How a small protein binder meets a zinc ribbon target, one substitution at a time

The most distinctive feature of this site is a tryptophan, the only one in the target, sitting on a strand near the chain's start. The target is a zinc ribbon family protein from Actinomycetes, and the binder is a minibinder of 87 residues built from three helices.

Target sequence: MFLIFGWRTKAHHVGTVTATCRVCGRHGNLLVVREVTRLSLFFIPLIPVRTRHLLRCASPYCGAAVKVSATEARRLLDAGTA
Starting binder sequence: SAYAYIAIFKRIIELTLELMEILVKLNGGKHLHEKKSFERLFARIYEKYVNYMLNEISDDEEDRLFDEIRRVFHDAGNFINMLIANQ

In silico complex, binder last:
């Protein structure tokens, strides 16, 4: 039995901002992460079908992530809290 | 862009259905009703995907959509494997 379709989601770190994590309450670094979900075909290369953005708390004891819009992610990065 | 994602998704569906058509013909036309069922399922997820890419939907609706998409392609893959195994 062979899998014809694959389904993969990979996260890419696109930047870091300074803000308060809503989950742990710590004011510190939040990672702006772009998640790309790809569908693969046996005979066609990996093809992106979804892109979304998350803010992930940098604390190793928290690590919580909250979904944000692409516009909000861009705005946060442009605001230069880095 | 949203339109690029939509075009790519449509192309994936088209290629999958073309492969199914070839395999059904190689099986002497058997299982055509199952291929027709996949045509309807793909049309449904395509319409939902277009709405997702062009409009806002809730997080729950998005999760359900991508679960459905994954299931439809998984089932399509199993059907293709069955058609190949019958050669």
């Amino acid at each position: 039995m062979f899998l014809i379709f694959g389904w993969r989601t990979k996260a890419h770190h696109v930047g870091t901002v300074t803000a308060t994590c809503r989950v742990c309450g710590r004011h510190g670094n939040l990672l702006v992460v772009r998640e790309v979900t790809r569908l693969s075909l046996f005979f066609i290369p990996l093809i992106p079908v979804r892109t979304r953005h998350l803010l992930r708390c940098a604390s190793p004891y928290c690590g919580a992530a909250v979904k944000v819009s692409a516009t909000e992610a861009r705005r946060l990065l442009d605001a230069g809290t880095a | 862009s949203a339109y690029a994602y939509i075009a790519i998704f449509k192309r994936i569906i088209e290629l999958t259905l073309e492969l199914m058509e070839i395999l059904v013909k190689l099986n002497g036309g058997k299982h055509l009703h199952e291929k027709k069922s996949f045509e309807r399922l793909f049309a449904r997820i395509y319409e939902k995907y277009v709405n997702y890419m062009l409009n806002e939907i809730s997080d729950d609706e998005e999760d359900r959509l991508f679960d459905e998409i994954r299931r439809v392609f998984h089932d399509a893959g199993n059907f293709i494997n069955m058609l190949i195994a019958n050669q």

That tryptophan is the target's W7. Around it lie other greasy target residues, F5, L39, I47 and V49, while the target's R50 and K67 add positive charge at the edge. In the starting design, binder helix 3 lays F66, I69 and R70 against W7, and binder helix 1 covers I47 with I8 and I12. Every structure and every gain or loss described here is computed; none of it has been tested in a lab.

Each question below compares a variant with the baseline, meaning the best design so far. A substitution is carried forward only when its variant becomes the new baseline.

Q: What happens with Y5V + F66Y + R70D? Binder Y5, on helix 1, packs against the target's P48, V49 and R50 and hydrogen-bonds to T51. On helix 3, F66 rests on the target's W7 and R50, and R70 lies against W7.

A: The variant underperforms the baseline in silico, so the starting design stays. No reliable placement of the binder emerges, so there are no new contacts to read. One likely factor is that valine at position 5 has neither the ring nor the hydroxyl of tyrosine, but the three substitutions can't be judged separately.

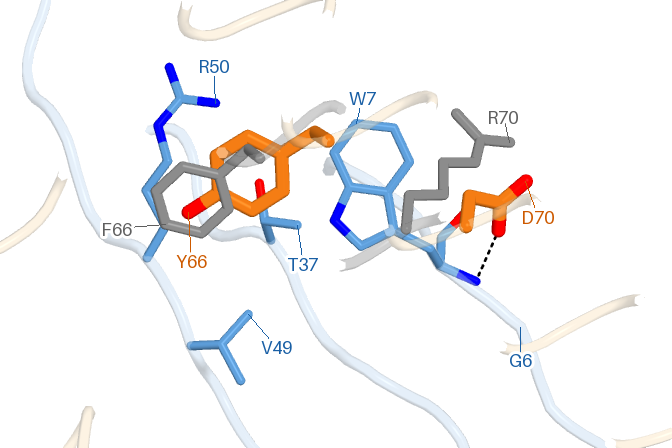
Close-up of F66Y and R70D near the target's G6, W7, T37, V49 and R50, with the old side chains in gray, the new ones in orange and the target's residues in blue. Only one of the repeated predictions is pictured each time, with dashes for its possible hydrogen bonds; a bond that most other predictions lack is treated as absent in the text.

Q: What does L41K do? Binder L41 is on helix 2 and has no lasting contact with the target, so this swaps a greasy side chain for a charged one away from the interface.

A: The variant is predicted to bind about as tightly as the baseline, which is kept. K41 doesn't reach the target either. With no contact before or after, a near-neutral result is unsurprising.

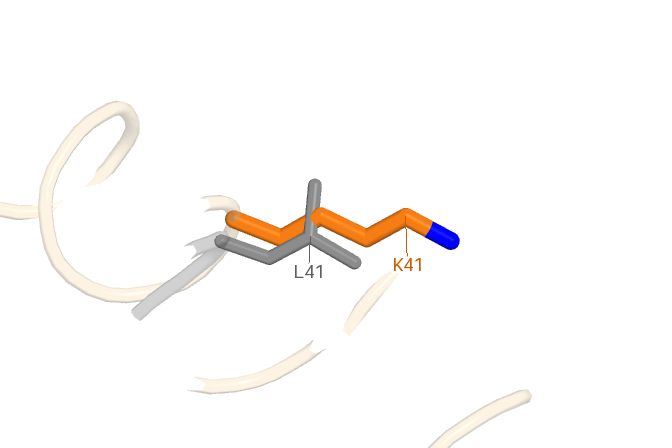
Close-up of L41K, with no target residue close enough to be drawn.

Q: And R70E alone? Binder R70, on helix 3, lies against the target's W7, and the substitution reverses its charge.

A: In silico it is level with the baseline, and the baseline doesn't change. E70 still lies against W7, although binder Y49 no longer packs on the target's V49. Tryptophan carries no net charge, which may be why a side chain of either sign is tolerated beside it.

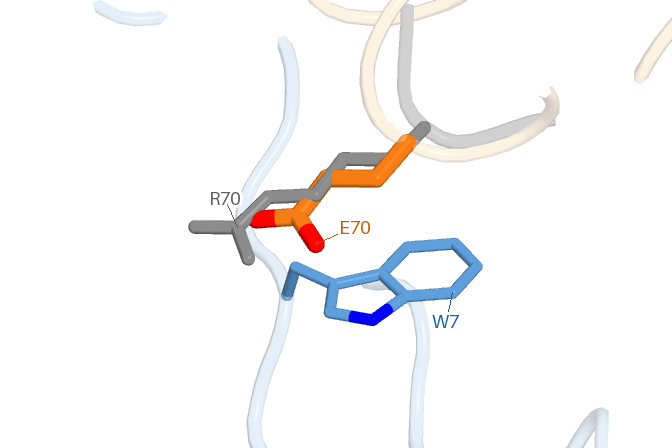
Close-up of R70E beside the target's W7.

Q: How does I8W + Y49M + R70H fare? Binder I8, on helix 1, packs on the target's I47. Binder Y49, on helix 2, packs on V49 and hydrogen-bonds to that residue's backbone. R70 still sits on W7.

A: This variant is predicted to bind more weakly, and the baseline holds. The binder has no dependable placement, so its contacts can't be described. Methionine has no hydroxyl with which to replace tyrosine's hydrogen bond, a plausible part of the loss, but the bulkier W8 or H70 could matter as much.

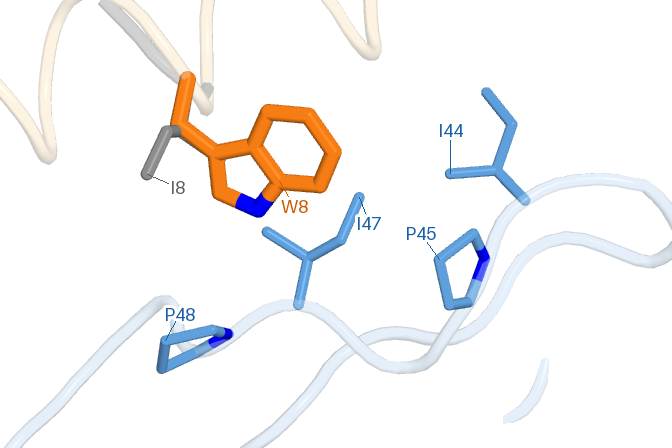
Close-up of I8W, the variant laid onto the earlier design's pose, near the target's I44, P45, I47 and P48.

Q: What about I69M + F73Q + N81V, all on binder helix 3? I69 packs on the target's W7, and F73 on its F5 and L39. N81 touches I4 and hydrogen-bonds to the backbone of F2.

A: The baseline outperforms it in silico and remains in place. Again the model doesn't settle on a trustworthy arrangement. Polar glutamine is probably a poor replacement for phenylalanine between F5 and L39, and valine can't make asparagine's side-chain hydrogen bond; which of these weighs more is unknown.

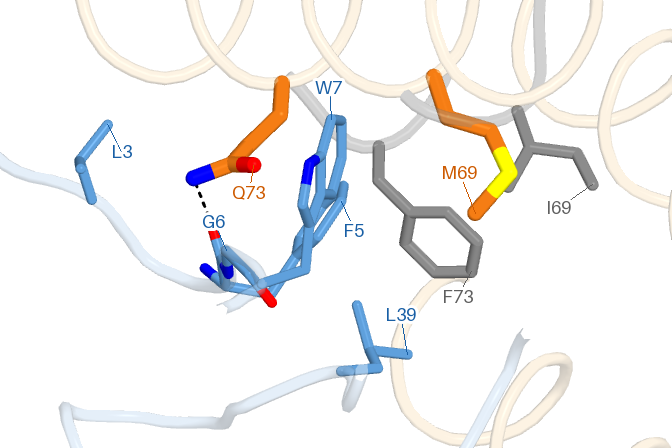
Close-up of I69M and F73Q near the target's L3, F5, G6, W7 and L39.

Q: What follows from Y49W + F66Q + F73Y? At this stage binder Y49 packs on the target's V49 and hydrogen-bonds to its backbone, F66 covers W7 and R50, and F73 covers F5 and L39.

A: There is no clear change in predicted binding, and the baseline stays. The binder does settle differently. W49 packs on the target's I47 and hydrogen-bonds to the backbone of P48, Q66 packs on V49 and R50 and hydrogen-bonds to R50, and Y73 keeps both of F73's contacts. Binder Y5 and F9 gain contact with I47, while E62 loses its salt bridge with R50. The new contacts may simply offset the lost ones.

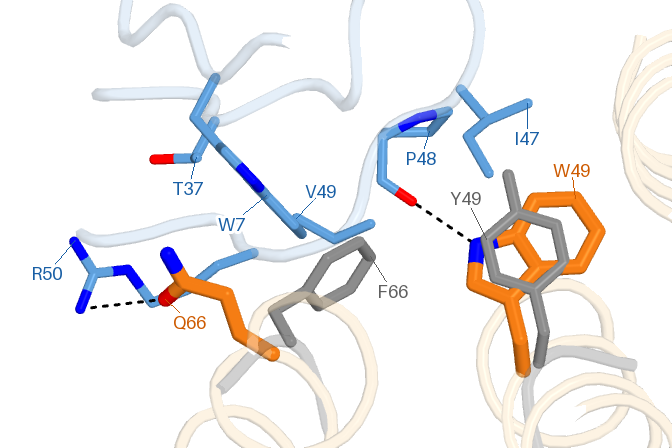
Close-up of Y49W and F66Q, the old binder laid onto the new pose, near the target's W7, T37, I47, P48, V49 and R50.

Q: What does E34M + R64K + R70K bring? Binder E34, on helix 2, and R64, on helix 3, have no lasting contact with the target. R70 lies against W7.

A: This variant outperforms the baseline in silico and replaces it, so all three substitutions are carried forward. K70 keeps the contact with W7, while M34 and K64 still touch nothing on the target. Binder L19 now reaches F42, but Y49 no longer packs on V49 and N81 no longer packs on I4. These contacts don't explain the gain, and it can't be assigned to any one of the three.

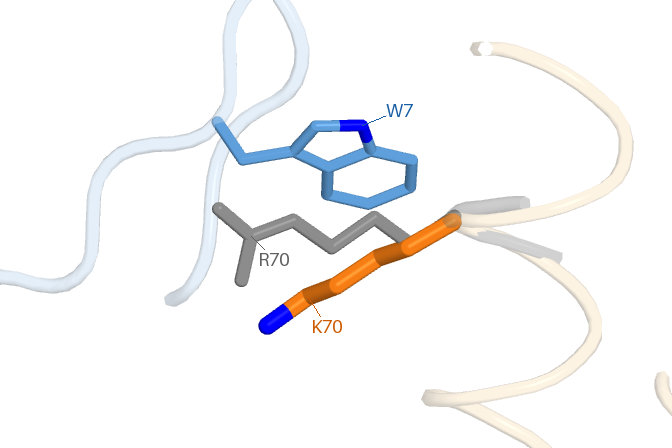
Close-up of R70K beside the target's W7.

Q: What does F66P do to the new baseline? Binder F66, in the middle of helix 3, now packs on the target's R50 only.

A: The variant is predicted to bind more weakly and isn't kept. P66 touches V49 as well as R50, so contact at this spot isn't what is missing. The binder shifts: Y5 trades V49, R50 and its hydrogen bond to T51 for I47, and F9 picks up L39 and I47. Proline fits badly inside a helix, which probably accounts for the cost.

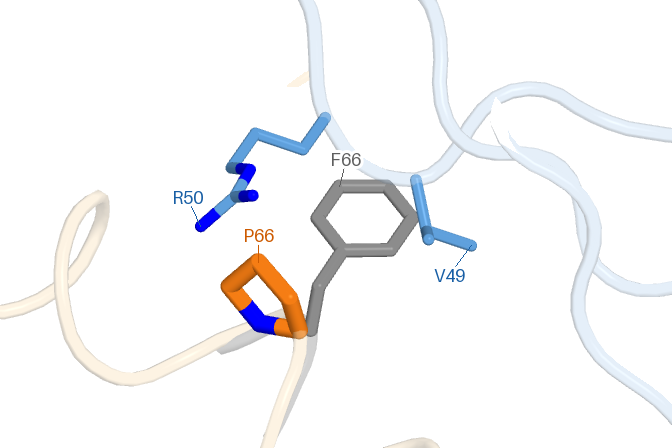
Close-up of F66P, the old binder laid onto the new pose, near the target's V49 and R50.

Q: How about Y49L + F66Y + I80W? Binder Y49 hydrogen-bonds to the backbone of the target's V49, F66 rests on R50, and I80, on helix 3, packs on I4.

A: It falls far behind the baseline in silico, and the baseline is unchanged. No believable docking results, so the new contacts are unknown. Leucine can't supply the hydrogen bond that tyrosine made, which may contribute, but the much larger W80 and the added hydroxyl of Y66 can't be ruled out.

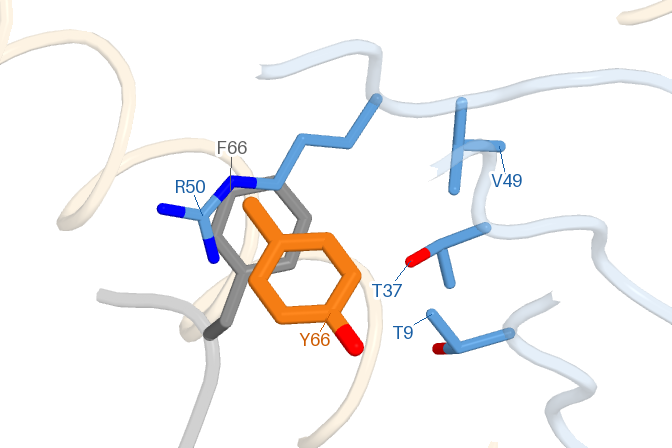
Close-up of F66Y near the target's T9, T37, V49 and R50.

Q: Can F66D, an acid in place of an aromatic ring, work? Binder F66 has just its contact with the target's R50 to lose.

A: The variant roughly ties with the baseline, which is retained. D66 keeps touching R50 and adds a salt bridge to it. The binder also shifts, with Y5 moving from V49, R50 and T51 to I47 and F9 gaining L39 and I47. Attraction between the acid and the arginine likely makes up for the missing ring.

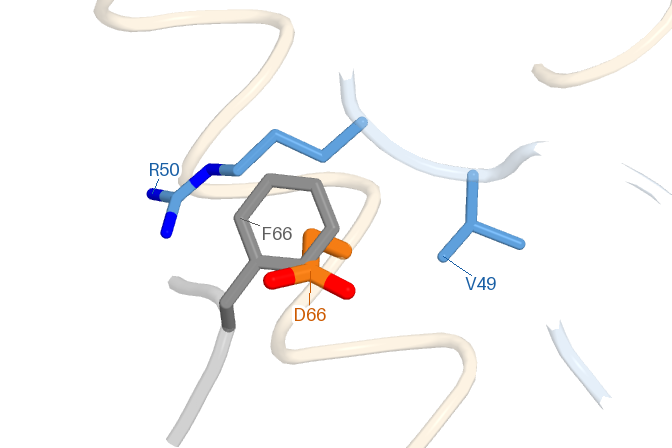
Close-up of F66D near the target's V49 and R50.

Q: What does E62Q change? Binder E62, on helix 3, forms salt bridges with three positively charged target residues, R50, R52 and K67. Glutamine is about the same size but has no charge.

A: The variant is predicted to bind more tightly, and E62Q joins the baseline. Q62 gives up the salt bridges and instead hydrogen-bonds to the backbone of the target's T51. Y5 and F9 rearrange just as they do with F66P and F66D, and since those two variants don't improve, the rearrangement alone can't be the reason. A neutral amide may suit the exposed backbone here, but the contacts don't fully explain why that outweighs three salt bridges.

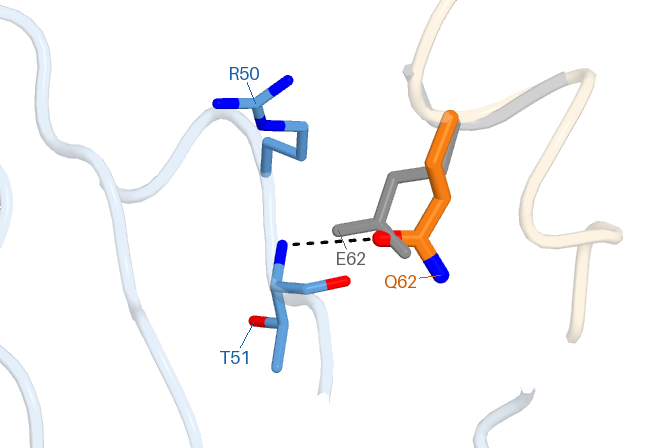
Close-up of E62Q, the old binder laid onto the new pose, near the target's R50 and T51.

Q: Does I45V matter? Binder I45, on helix 2, has no steady contact with the target, and valine is only slightly smaller.

A: Hardly at all: predicted binding is about the same, and the baseline stays. V45 is equally out of touch with the target. A small trim to a greasy side chain away from the interface would be expected to have little effect.

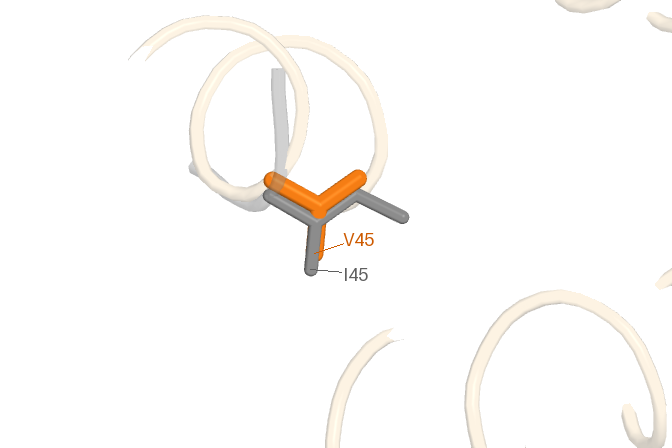
Close-up of I45V, with no target residue close enough to be drawn.

Q: What about I69T? In the current baseline, binder I69 packs on both W7 and V49 of the target.

A: In silico the variant performs much like the baseline and isn't adopted. T69 keeps W7 and loses V49. Threonine is smaller and more polar than isoleucine, but holding on to the tryptophan may be enough to limit the damage.

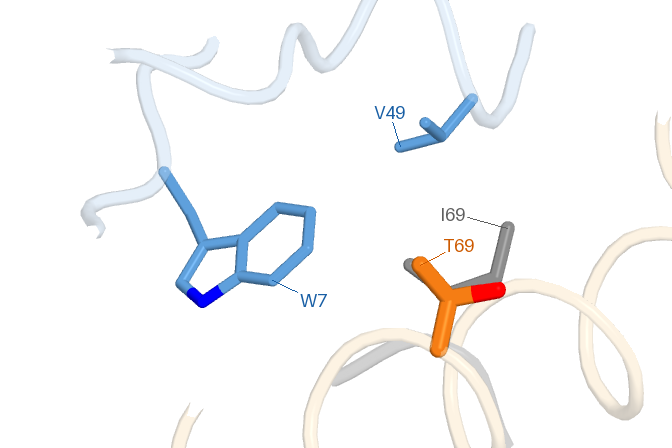
Close-up of I69T near the target's W7 and V49.

Q: What does G77E do? Binder G77 is toward the end of helix 3. Having no side chain, it makes only marginal contact with the target's F5.

A: The variant outperforms the baseline in silico, and G77E is carried forward. E77 packs on the target's L3 and F5, and its side chain hydrogen-bonds to the backbone of I4 and F5. A longer, polar side chain probably helps by using strand backbone that glycine left unpaired with the binder.

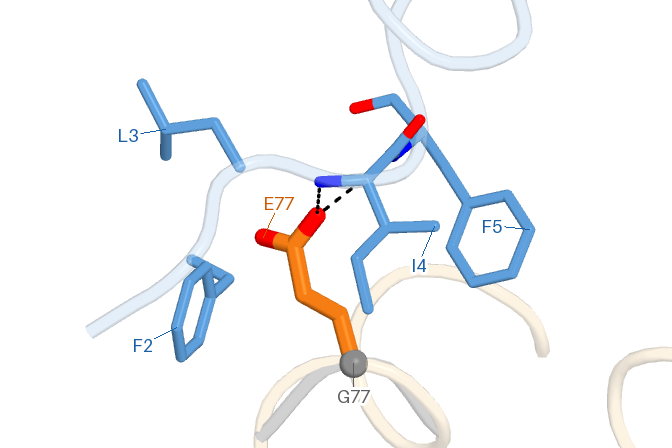
Close-up of G77E near the target's F2, L3, I4 and F5.

Q: With glutamate in place, what does E77P do? It puts at risk the packing on the target's L3 and F5 and the hydrogen bonds to the backbone of I4 and F5.

A: The variant is predicted to bind more weakly, and E77 stays. P77 still packs on F5, but L3 and the hydrogen bonds are gone. Nearby, F9 loses L39, T16 loses F5, and F73 loses W7. Proline's side chain can't make hydrogen bonds, a likely part of the drop.

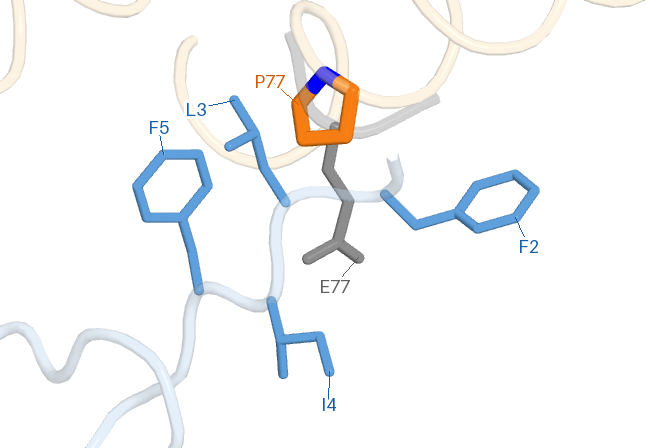
Close-up of E77P near the target's F2, L3, I4 and F5.

Q: Would a greasy side chain do better there, as in E77I? The same packing and backbone hydrogen bonds are at stake, but isoleucine is at home in a helix and could cover the target's F5.

A: It underperforms by a wide margin in silico, and the baseline is kept. I77 does pack on F5, yet the hydrogen bonds and the contact with L3 vanish. Binder T16 also lets go of F5, and F73 of W7 and L39. Like proline, isoleucine has no polar group to offer the strand's backbone, so greasy contact alone seems insufficient.

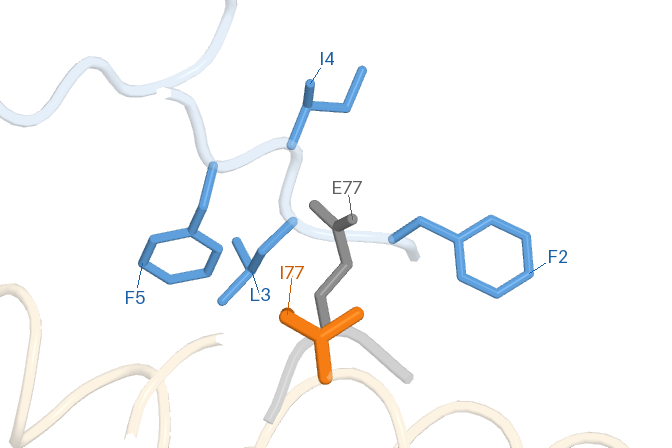
Close-up of E77I near the target's F2, L3, I4 and F5.

Q: What of Y5R + F73H + E77Y? Binder Y5 now packs on the target's I47 and P48, F73 packs on F5, W7 and L39, and E77 has the contacts already described.

A: The variant is predicted to bind far more weakly, leaving the baseline as it was. The model finds no convincing pose. Placing a charged arginine where tyrosine covered greasy I47 and P48 is one probable handicap, though the blame can't be divided among the three.

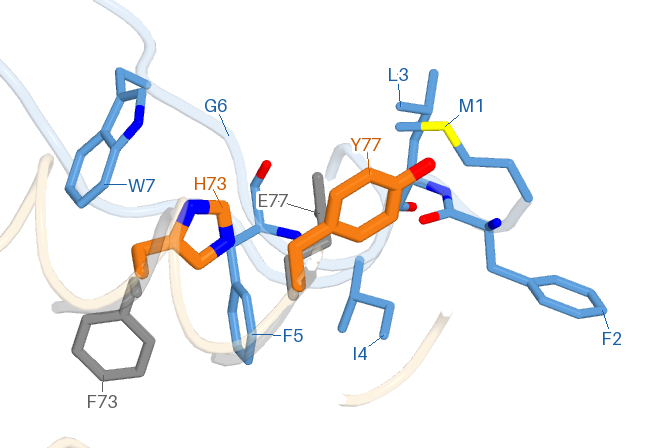
Close-up of F73H and E77Y, the variant laid onto the earlier design's pose, near the target's M1, F2, L3, I4, F5, G6 and W7.

Q: And Y52F + F66R + E77P? Binder Y52, on helix 2, packs on the target's V49. F66 now covers W7, T37, V49 and R50, and E77 holds the strand backbone.

A: It trails the baseline by a large margin in silico, and nothing is carried forward. The pose can't be trusted, so no new contacts can be named. E77P is already costly alone, and R66 would put a positive charge close to the target's R50, a likely further strain. The share due to Y52F stays open.

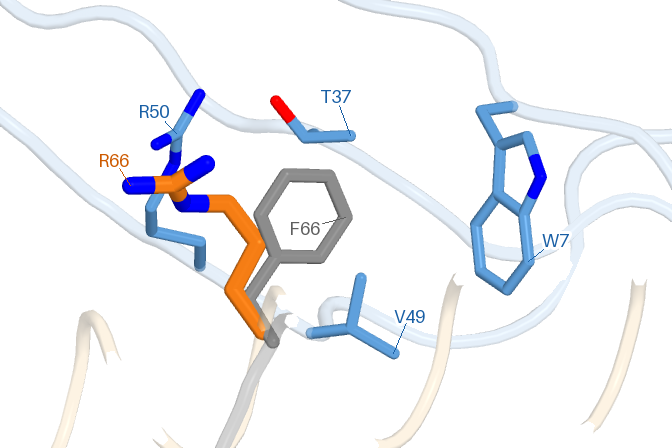
Close-up of F66R, the variant laid onto the earlier design's pose, near the target's W7, T37, V49 and R50.

Q: How does F66Q + N81F + I84V turn out, all on helix 3? Binder F66 has its four contacts. N81 packs on the target's M1 and F2 and hydrogen-bonds to the backbone of F2, and I84 packs on F2.

A: The baseline is predicted to bind more tightly and remains. Q66 keeps only R50, F81 moves to L3 and I4, and V84 has no steady contact. Y52 and Q62 gain hydrogen bonds, to T51 and R50, but D63 loses its salt bridge with K67 and I80 its packing on I4. Less greasy cover around W7 is a reasonable suspect, though not an isolated one.

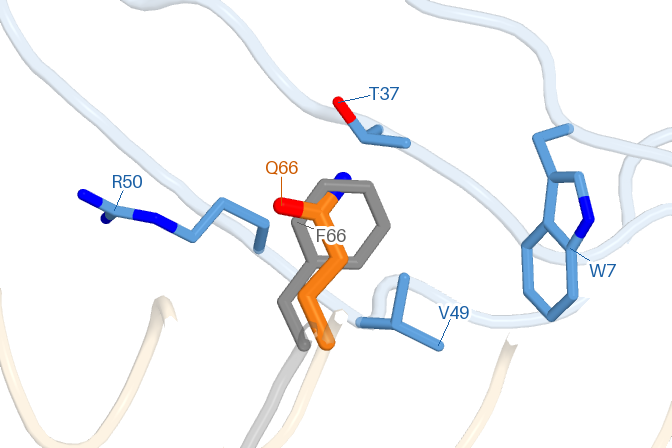
Close-up of F66Q near the target's W7, T37, V49 and R50.

Q: Which design comes out best overall?

A: It is the starting design plus E34M + R64K + R70K + E62Q + G77E, and it outperforms the start by a wide margin in silico. Its modelled interface is confident, though whether it binds in reality is unknown.

Best binder sequence: SAYAYIAIFKRIIELTLELMEILVKLNGGKHLHMKKSFERLFARIYEKYVNYMLNEISDDEQDKLFDEIKRVFHDAENFINMLIANQ

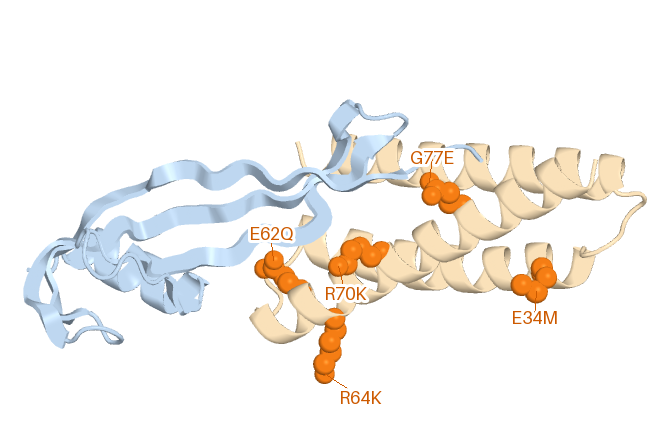
The whole final complex, with the target in pale blue, the binder in pale orange and the side chains that differ from the start shown as orange spheres.

Q: What does this target want from a binder?

A: The predictions favor a greasy surface over the target's W7, F5, L39 and I47, edged with polar side chains that can hydrogen-bond to exposed backbone. The clearest lesson is at binder position 77, where glutamate beats glycine, proline and isoleucine in direct comparisons. What it offers and they lack is a side chain that reaches the backbone of I4 and F5. At position 62, glutamine is favored over glutamate, a reminder that more salt bridges don't always mean a better prediction.

Position 66 is more permissive than its many contacts suggest. Aspartate matches phenylalanine there, but proline is best avoided. Glutamine, tyrosine and arginine were tried only in company, so their own effects are unsettled. Beside W7, position 69 accepts isoleucine or threonine, and position 70 accepts arginine or glutamate; lysine sits there in the best design, with its own contribution unproven.

Other advice is more tentative, because the substitutions came in groups. It seems prudent to keep an aromatic at position 73, where tyrosine held its contacts but glutamine and histidine appeared only in weaker variants. The same caution favors tyrosine at 5, tyrosine or perhaps tryptophan at 49, isoleucine at 8 and 80, and asparagine at 81, whose side chain hydrogen-bonds to the backbone of F2. D63, which forms salt bridges with R50 and K67 in the best design, was never varied. Positions 41 and 45, away from the target, tolerate the single changes tried and offer little to gain.